# Side-chain replacements in a minibinder against a betaproteobacterial isomerase

The target is an isomerase from Betaproteobacteria: MTSFHTRFDELAEWFETLTPASLQDIATVYAQTATFRDPFNDLRGVASVRQVYQHMFETLVEPRFVIKSKLIESASAFMTWRFLFTIRGKAYVIEGGTHFVLDEQGLIAIHRDYWDAAQELYEKIPVLGAVLRGLRRKLSIPNAQRGDEHS

The starting minibinder: SPRYPAAALDRAFEALMHSPEFAFFAVQLIEIYSVLEDSSDEGDRQAARDALERVKAAMEAKLRELIAQQ

Modelled complex:
């Protein structure tokens, strides 16, 4: 039996060769009722999944995935990857993994990303820490105004 | 403008960082900071500073919303 391995190899290639034009075929990749979860999203339906990828292409320059490894057991796989993109000539890399479960037609029914947004993205943005610290300061009750036992 | 205790802010910042909007804010900040680092055009730099203030305001609004949902 090689159909699951072949199917997951096809899916890995679809992700590695993903372009805006690829999204017209997304219903051949994701089930109509697919669930999609990542650090930012918890969605249902192939139309919602299409919008995630559409937004990616609208906001990033040359976004692409490189699949590193696949651990396949029947209709389930865990793939590790690098996600690469460029903003104004600077390259960024996010490393992560995805748990996929296929339905009976070989379409993705469950897609769950695992990656650390703080380590992989937010720590690489020099100004982000300063912005977050400034907002916390602005929104905080100043120490001199707080009641100690109720803070 | 309301101020908040540390525990409410801790929960709101954690929720913000896990929200879809936060990835959007992060990408905008990358774009803004790259202009401020790379451009010698004062018009471009001023537009980036204005955009930075808009992103900070949007982030604040989201934080207040997340606190209100607690």

All structures and binding effects here are computed predictions, not experimental measurements.

## Mutant 1

Binder R3 hydrogen-bonds to the backbone of target K138 and S140, while binder M17 rests against target Y122. Do R3H and M17H together strengthen predicted binding?

Result: No, predicted binding gets weaker, and the starting design remains the incumbent. H3 keeps the backbone bonds and H17 hydrogen-bonds to Y122, but binder F24 and V27 lose contact with target H55, T59 and L60. A polar ring at position 17 may disturb the fit, though neither replacement is tested alone.

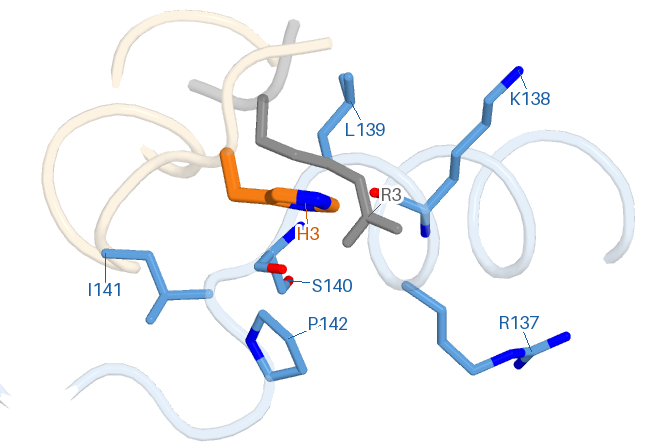
R3H beside target R137 to P142, with the old side chain gray, the new one orange and target residues blue. Here and below, any dashes link polar atoms that lie close in one sampled model; the discussion ignores those that don't recur across predictions.

## Mutant 2

In the binder's second helix, I30 touches target I87, Y92 and I125, and Y33 lies against target P126 and V127. If we make I30L and Y33D, do we lose predicted affinity?

Result: No, we gain it in the model, and this mutant becomes the incumbent. L30 trades I87 for target F85, while D33 keeps both neighbours. Leucine's branching may suit this hydrophobic patch better, but either replacement could be responsible.

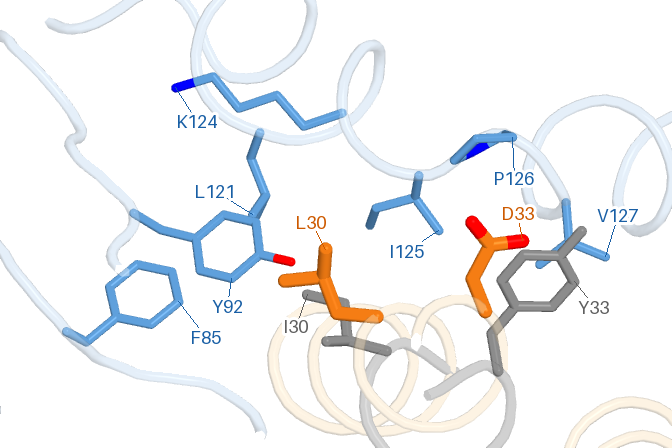
I30L and Y33D among target F85, Y92, I125, P126 and V127.

## Mutant 3

Binder F22 sits against target Y122 and L128, while D38, later in the same helix, has no lasting partner. True or false: F22Y with D38T strengthens predicted binding.

Result: False; modelled binding gets weaker, and the incumbent stands. Y22 leaves Y122 for target F40, A118 and L121, hydrogen-bonding to the A118 backbone, and T38 only grazes target R88. Binder M17 loses its hydrogen bond to Y122, so accommodating the new hydroxyl may upset the local fit.

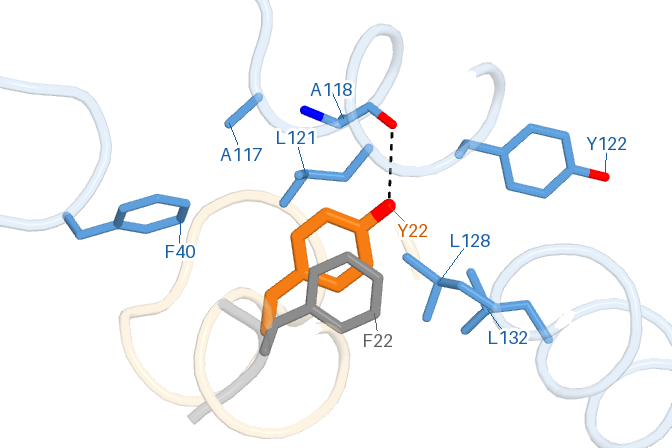
F22Y among target F40, A118, L121, Y122 and L128.

## Mutant 4

Binder H18, in the first helix, skims target P39 and F40. Binder L29, in the second, meets target V127 and L128. Is H18W with L29V harmful or helpful to the modelled complex?

Result: Harmful, by prediction, so neither is kept. W18 reaches target D116 and V29 retains both partners, but binder F22 parts from target Y122, and binder A23 from target F40. The bulky tryptophan may displace its neighbours, although valine's poor helix propensity could also matter.

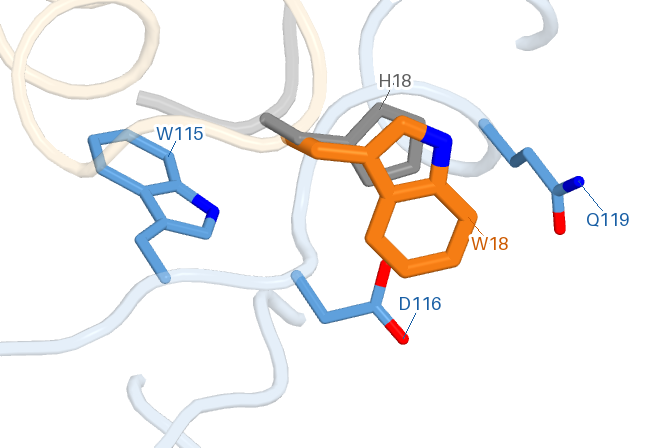
H18W near target W115, D116 and Q119, with the old binder superimposed on the new pose.

## Mutant 5

R3, in the binder's opening loop, bonds to the target backbone. L63, in its third helix, touches target L135 and L139. If we make R3M and L63P, do we lose predicted affinity?

Result: No, predicted affinity is roughly kept, and the incumbent stays. M3 gives up the hydrogen bonds but lies along target L139 to P142. P63 only brushes L139, which binder F13 now also touches. Proline usually disrupts helices, but may be tolerated this near the chain's end.

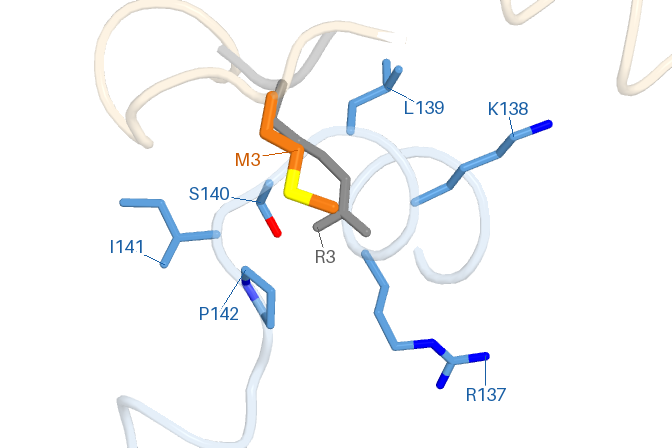
R3M alongside target R137 to P142.

## Mutant 6

Binder S19, in a loop, lightly touches target F40, and binder D44, in the third helix, makes no persistent contact. Do S19T and D44E strengthen predicted binding?

Result: Yes, they strengthen it in the model, and both join the incumbent. T19 still only grazes F40, whereas E44 forms a salt bridge with target R88. Glutamate's extra reach is the likelier explanation, though the two replacements are not separated.

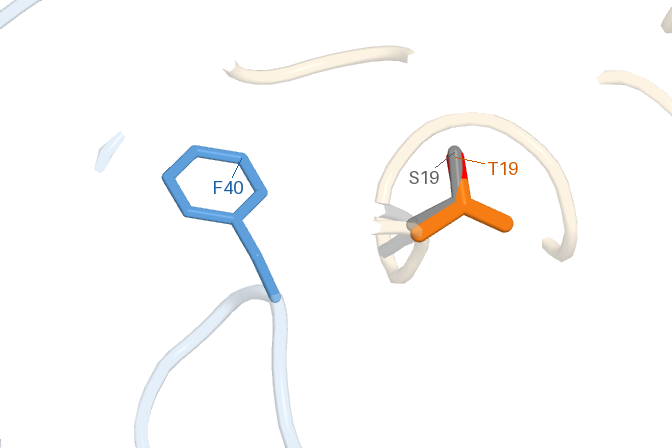
S19T next to target F40.

## Mutant 7

Binder E31 touches target I87, and binder M59 lies against target V131 and L135. If we make E31L and M59W, do we lose predicted affinity?

Result: Yes, predicted affinity falls sharply, and the pair is dropped. L31 adds target R88, and W59 adds target L128 and L132. More contact need not mean a better fit: tryptophan may crowd the target helix, and leucine removes a negative charge near R88.

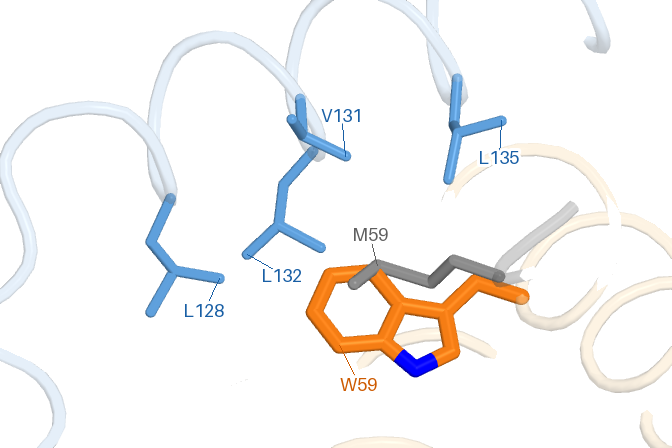
M59W facing target L128, V131, L132 and L135.

## Mutant 8

Binder F13 leans on target L132, L135 and R136, and binder A23 sits against target F40. True or false: F13W with A23R strengthens predicted binding.

Result: False; computed binding gets much weaker, and the incumbent holds. W13 leaves L135 and R136, meeting target L128 and hydrogen-bonding to target Y122. R23 still touches F40. The larger ring may fit poorly, or the positive charge may be unwelcome in a nonpolar spot.

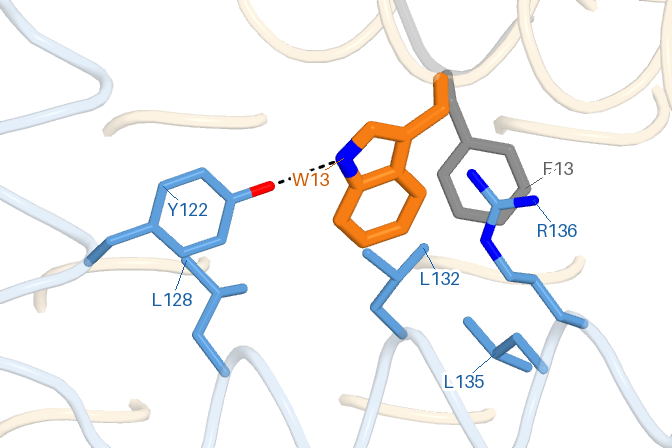
F13W among target Y122, L128, L132, L135 and R136.

## Mutant 9

Binder A23, early in the second helix, offers target F40 just a methyl group. Is A23K harmful or helpful to the modelled complex?

Result: Very harmful, by prediction, so alanine stays. K23 finds no stable target contact, and binder F22, L29 and D33 lose target Y122, V127 and P126, respectively. This lone replacement suggests that a long, positively charged side chain here unsettles much of the helix.

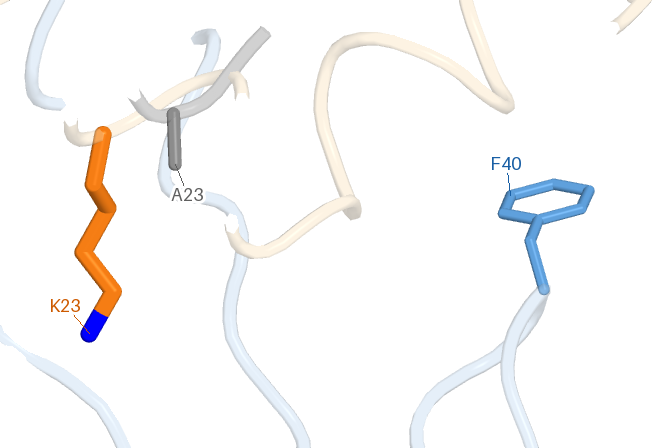
A23K beside target F40.

## Mutant 10

In the incumbent, binder M17 makes only glancing contact with target P39, F40, Y122 and L132. Does M17V strengthen predicted binding?

Result: No, predicted binding gets weaker, and methionine stays. V17 touches Y122 and hydrogen-bonds to it through the backbone, so the local contacts do not explain the loss. Farther off, binder L52 parts from target V127. A short, β-branched side chain may suit this helical position poorly.

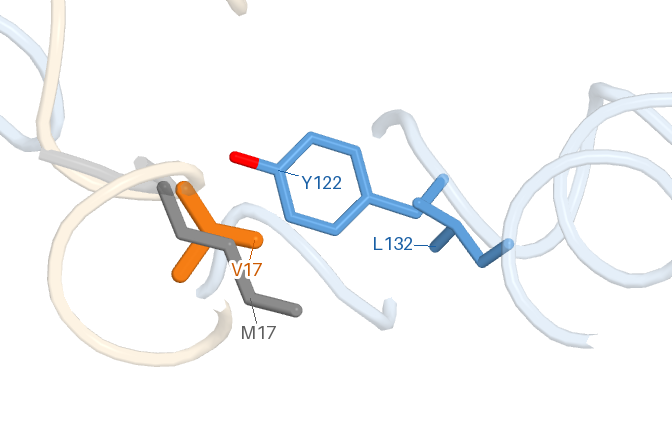
M17V near target Y122 and L132.

## Mutant 11

Binder R3 runs along target L139 to I141, hydrogen-bonding to the backbone of target K138 and S140. If we make R3K, do we lose predicted affinity?

Result: No, computed affinity is about the same, and the incumbent keeps R3. K3 loses the bond to S140 but preserves the other contacts. Together with mutant 5, this suggests that arginine's hydrogen bonds are dispensable here.

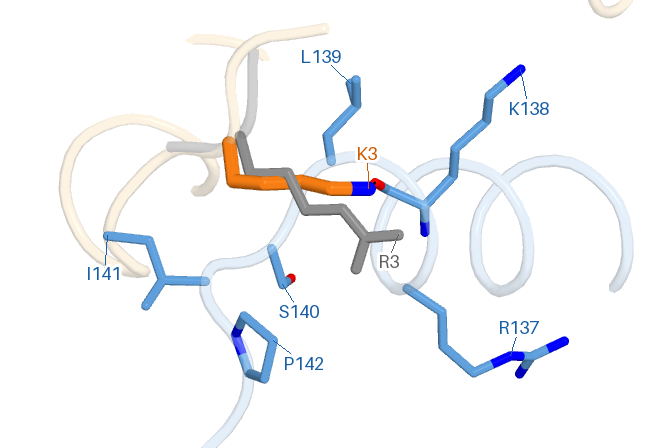
R3K alongside target R137 to P142.

## Mutant 12

The ring of binder F22 contacts target Y122 and L128. True or false: F22M strengthens predicted binding.

Result: True, modelled binding improves, making this the new incumbent. M22 keeps both partners, and binder P20, A26 and S34 gain contact with target F40, Y122 and R88, respectively, although binder L29 loses L128. Flexible methionine probably lets the second helix settle better than the rigid ring does.

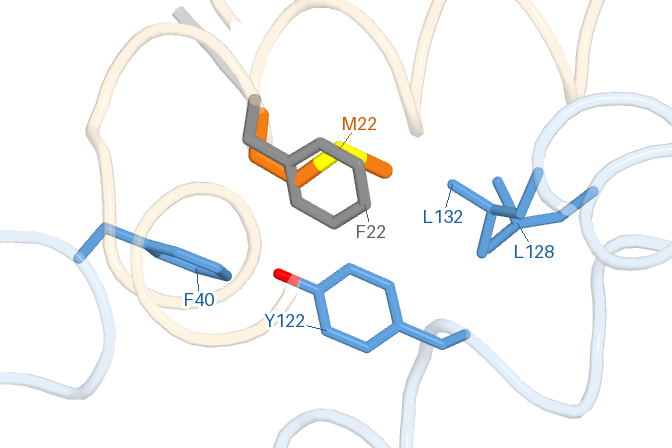
F22M among target F40, Y122, L128 and L132.

## Mutant 13

Binder M17 now rests on target Y122 and also hydrogen-bonds to it through the backbone. Is M17G harmful or helpful to the modelled complex?

Result: Severely harmful, in the prediction, and it is discarded. G17 keeps the hydrogen bond but loses the packing, and the salt bridge between binder D38 and target K90 disappears. Glycine removes hydrophobic surface and tends to loosen helices, and both effects probably contribute.

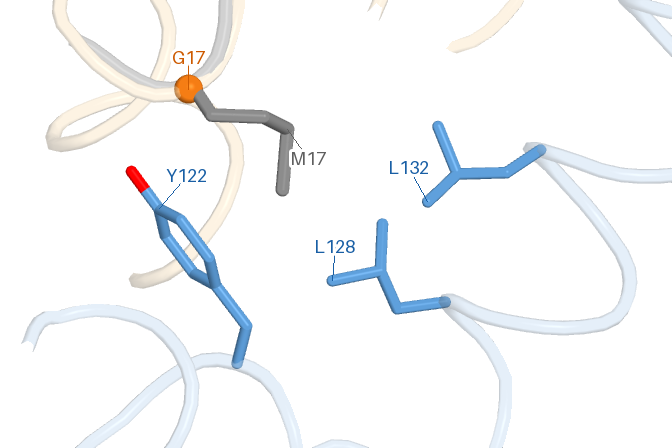
M17G near target Y122, L128 and L132.

## Mutant 14

Binder M22 touches target Y122 and L128. Binder E60 touches target L139 and forms a salt bridge with target K138. Do M22V and E60D strengthen predicted binding?

Result: No, predicted binding gets weaker, so the incumbent remains. V22 loses both partners and meets only target F40. D60 keeps the salt bridge but shifts to target L135, and binder R64 comes near the like-charged K138. Either shortened side chain may lack the reach its site needs.

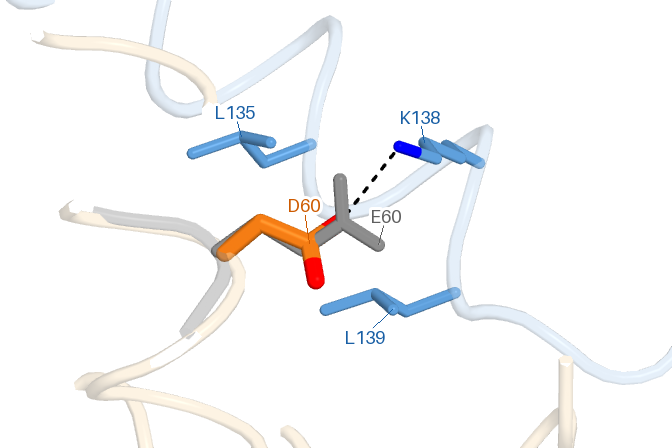
E60D beside target L135, K138 and L139.

## Mutant 15

Binder H18 brushes target P39 and F40, while binder L29 sits against target V127. If we make H18N and L29Y, do we lose predicted affinity?

Result: Yes, modelled affinity falls steeply, and neither is kept. N18 stays peripheral, while Y29 spreads across target V127, L128 and V131. Binder P20, F24 and M59 lose target F40, T59 and V131, respectively. Tyrosine may act as a wedge, although H18N could share the blame.

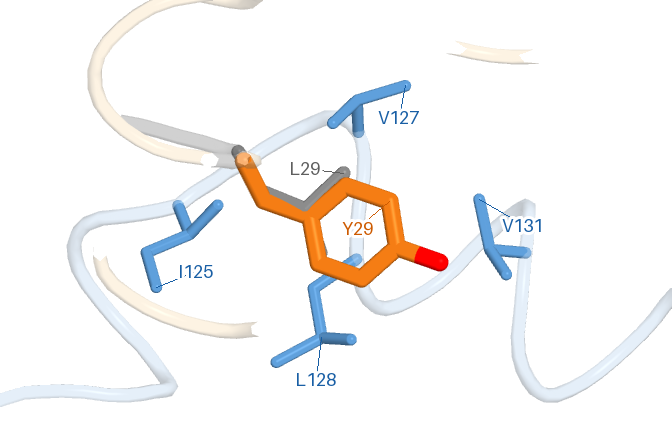
L29Y facing target I125, V127, L128 and V131.

## Mutant 16

Binder A23 contacts target F40, and binder E31 contacts target I87. True or false: A23Q with E31Y strengthens predicted binding.

Result: False; predicted binding is essentially unchanged, and the incumbent stands. Q23 keeps F40, Y31 adds target R88, and binder D38 moves its salt bridge from target K90 to R88. Unless the replacements offset each other, lysine's cost at position 23 probably reflects charge more than size.

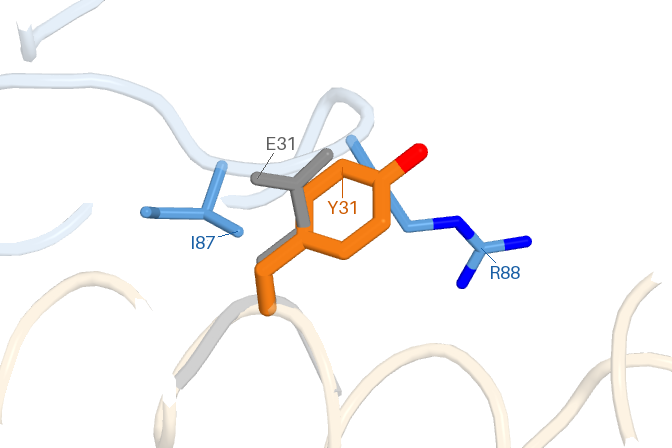
E31Y beside target I87 and R88.

## What the target wants from a binder

The best design is mutant 12, which carries S19T, F22M, I30L, Y33D and D44E and is predicted to bind far better than the start.

Its sequence: SPRYPAAALDRAFEALMHTPEMAFFAVQLLEIDSVLEDSSDEGERQAARDALERVKAAMEAKLRELIAQQ

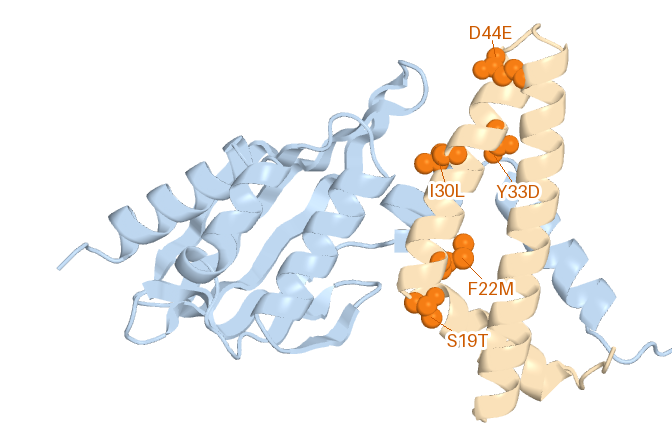
The final complex, with the target pale blue, the binder pale orange and side chains that differ from the start as orange spheres.

The predictions favor a hydrophobic binder face of F13, M17, M22, L29 and M59 against the target's Y122 to L135 stretch. The evidence is clearest for methionine, which outperforms valine and glycine at position 17 and phenylalanine at 22. Binder position 23, against target F40, suits alanine and appears to accept neutral glutamine.

Farther along, the models favor binder L30 against target F85, Y92 and I125, together with binder D33 beside target P126 and V127. They also favor T19 paired with E44, which reaches target R88. Binder D10, D38 and E60 offer further acidic partners to target R136, K90 and K138, though their separate contributions are untested. Binder position 3 seems tolerant, perhaps because neighbouring Y4 holds the target through backbone hydrogen bonds.

The predictions argue against short side chains at binder position 17 and positive charge at 23. Less certainly, because these replacements come in pairs, they also disfavor tryptophan at 13, 18 or 59, and tyrosine or valine at 22 or 29.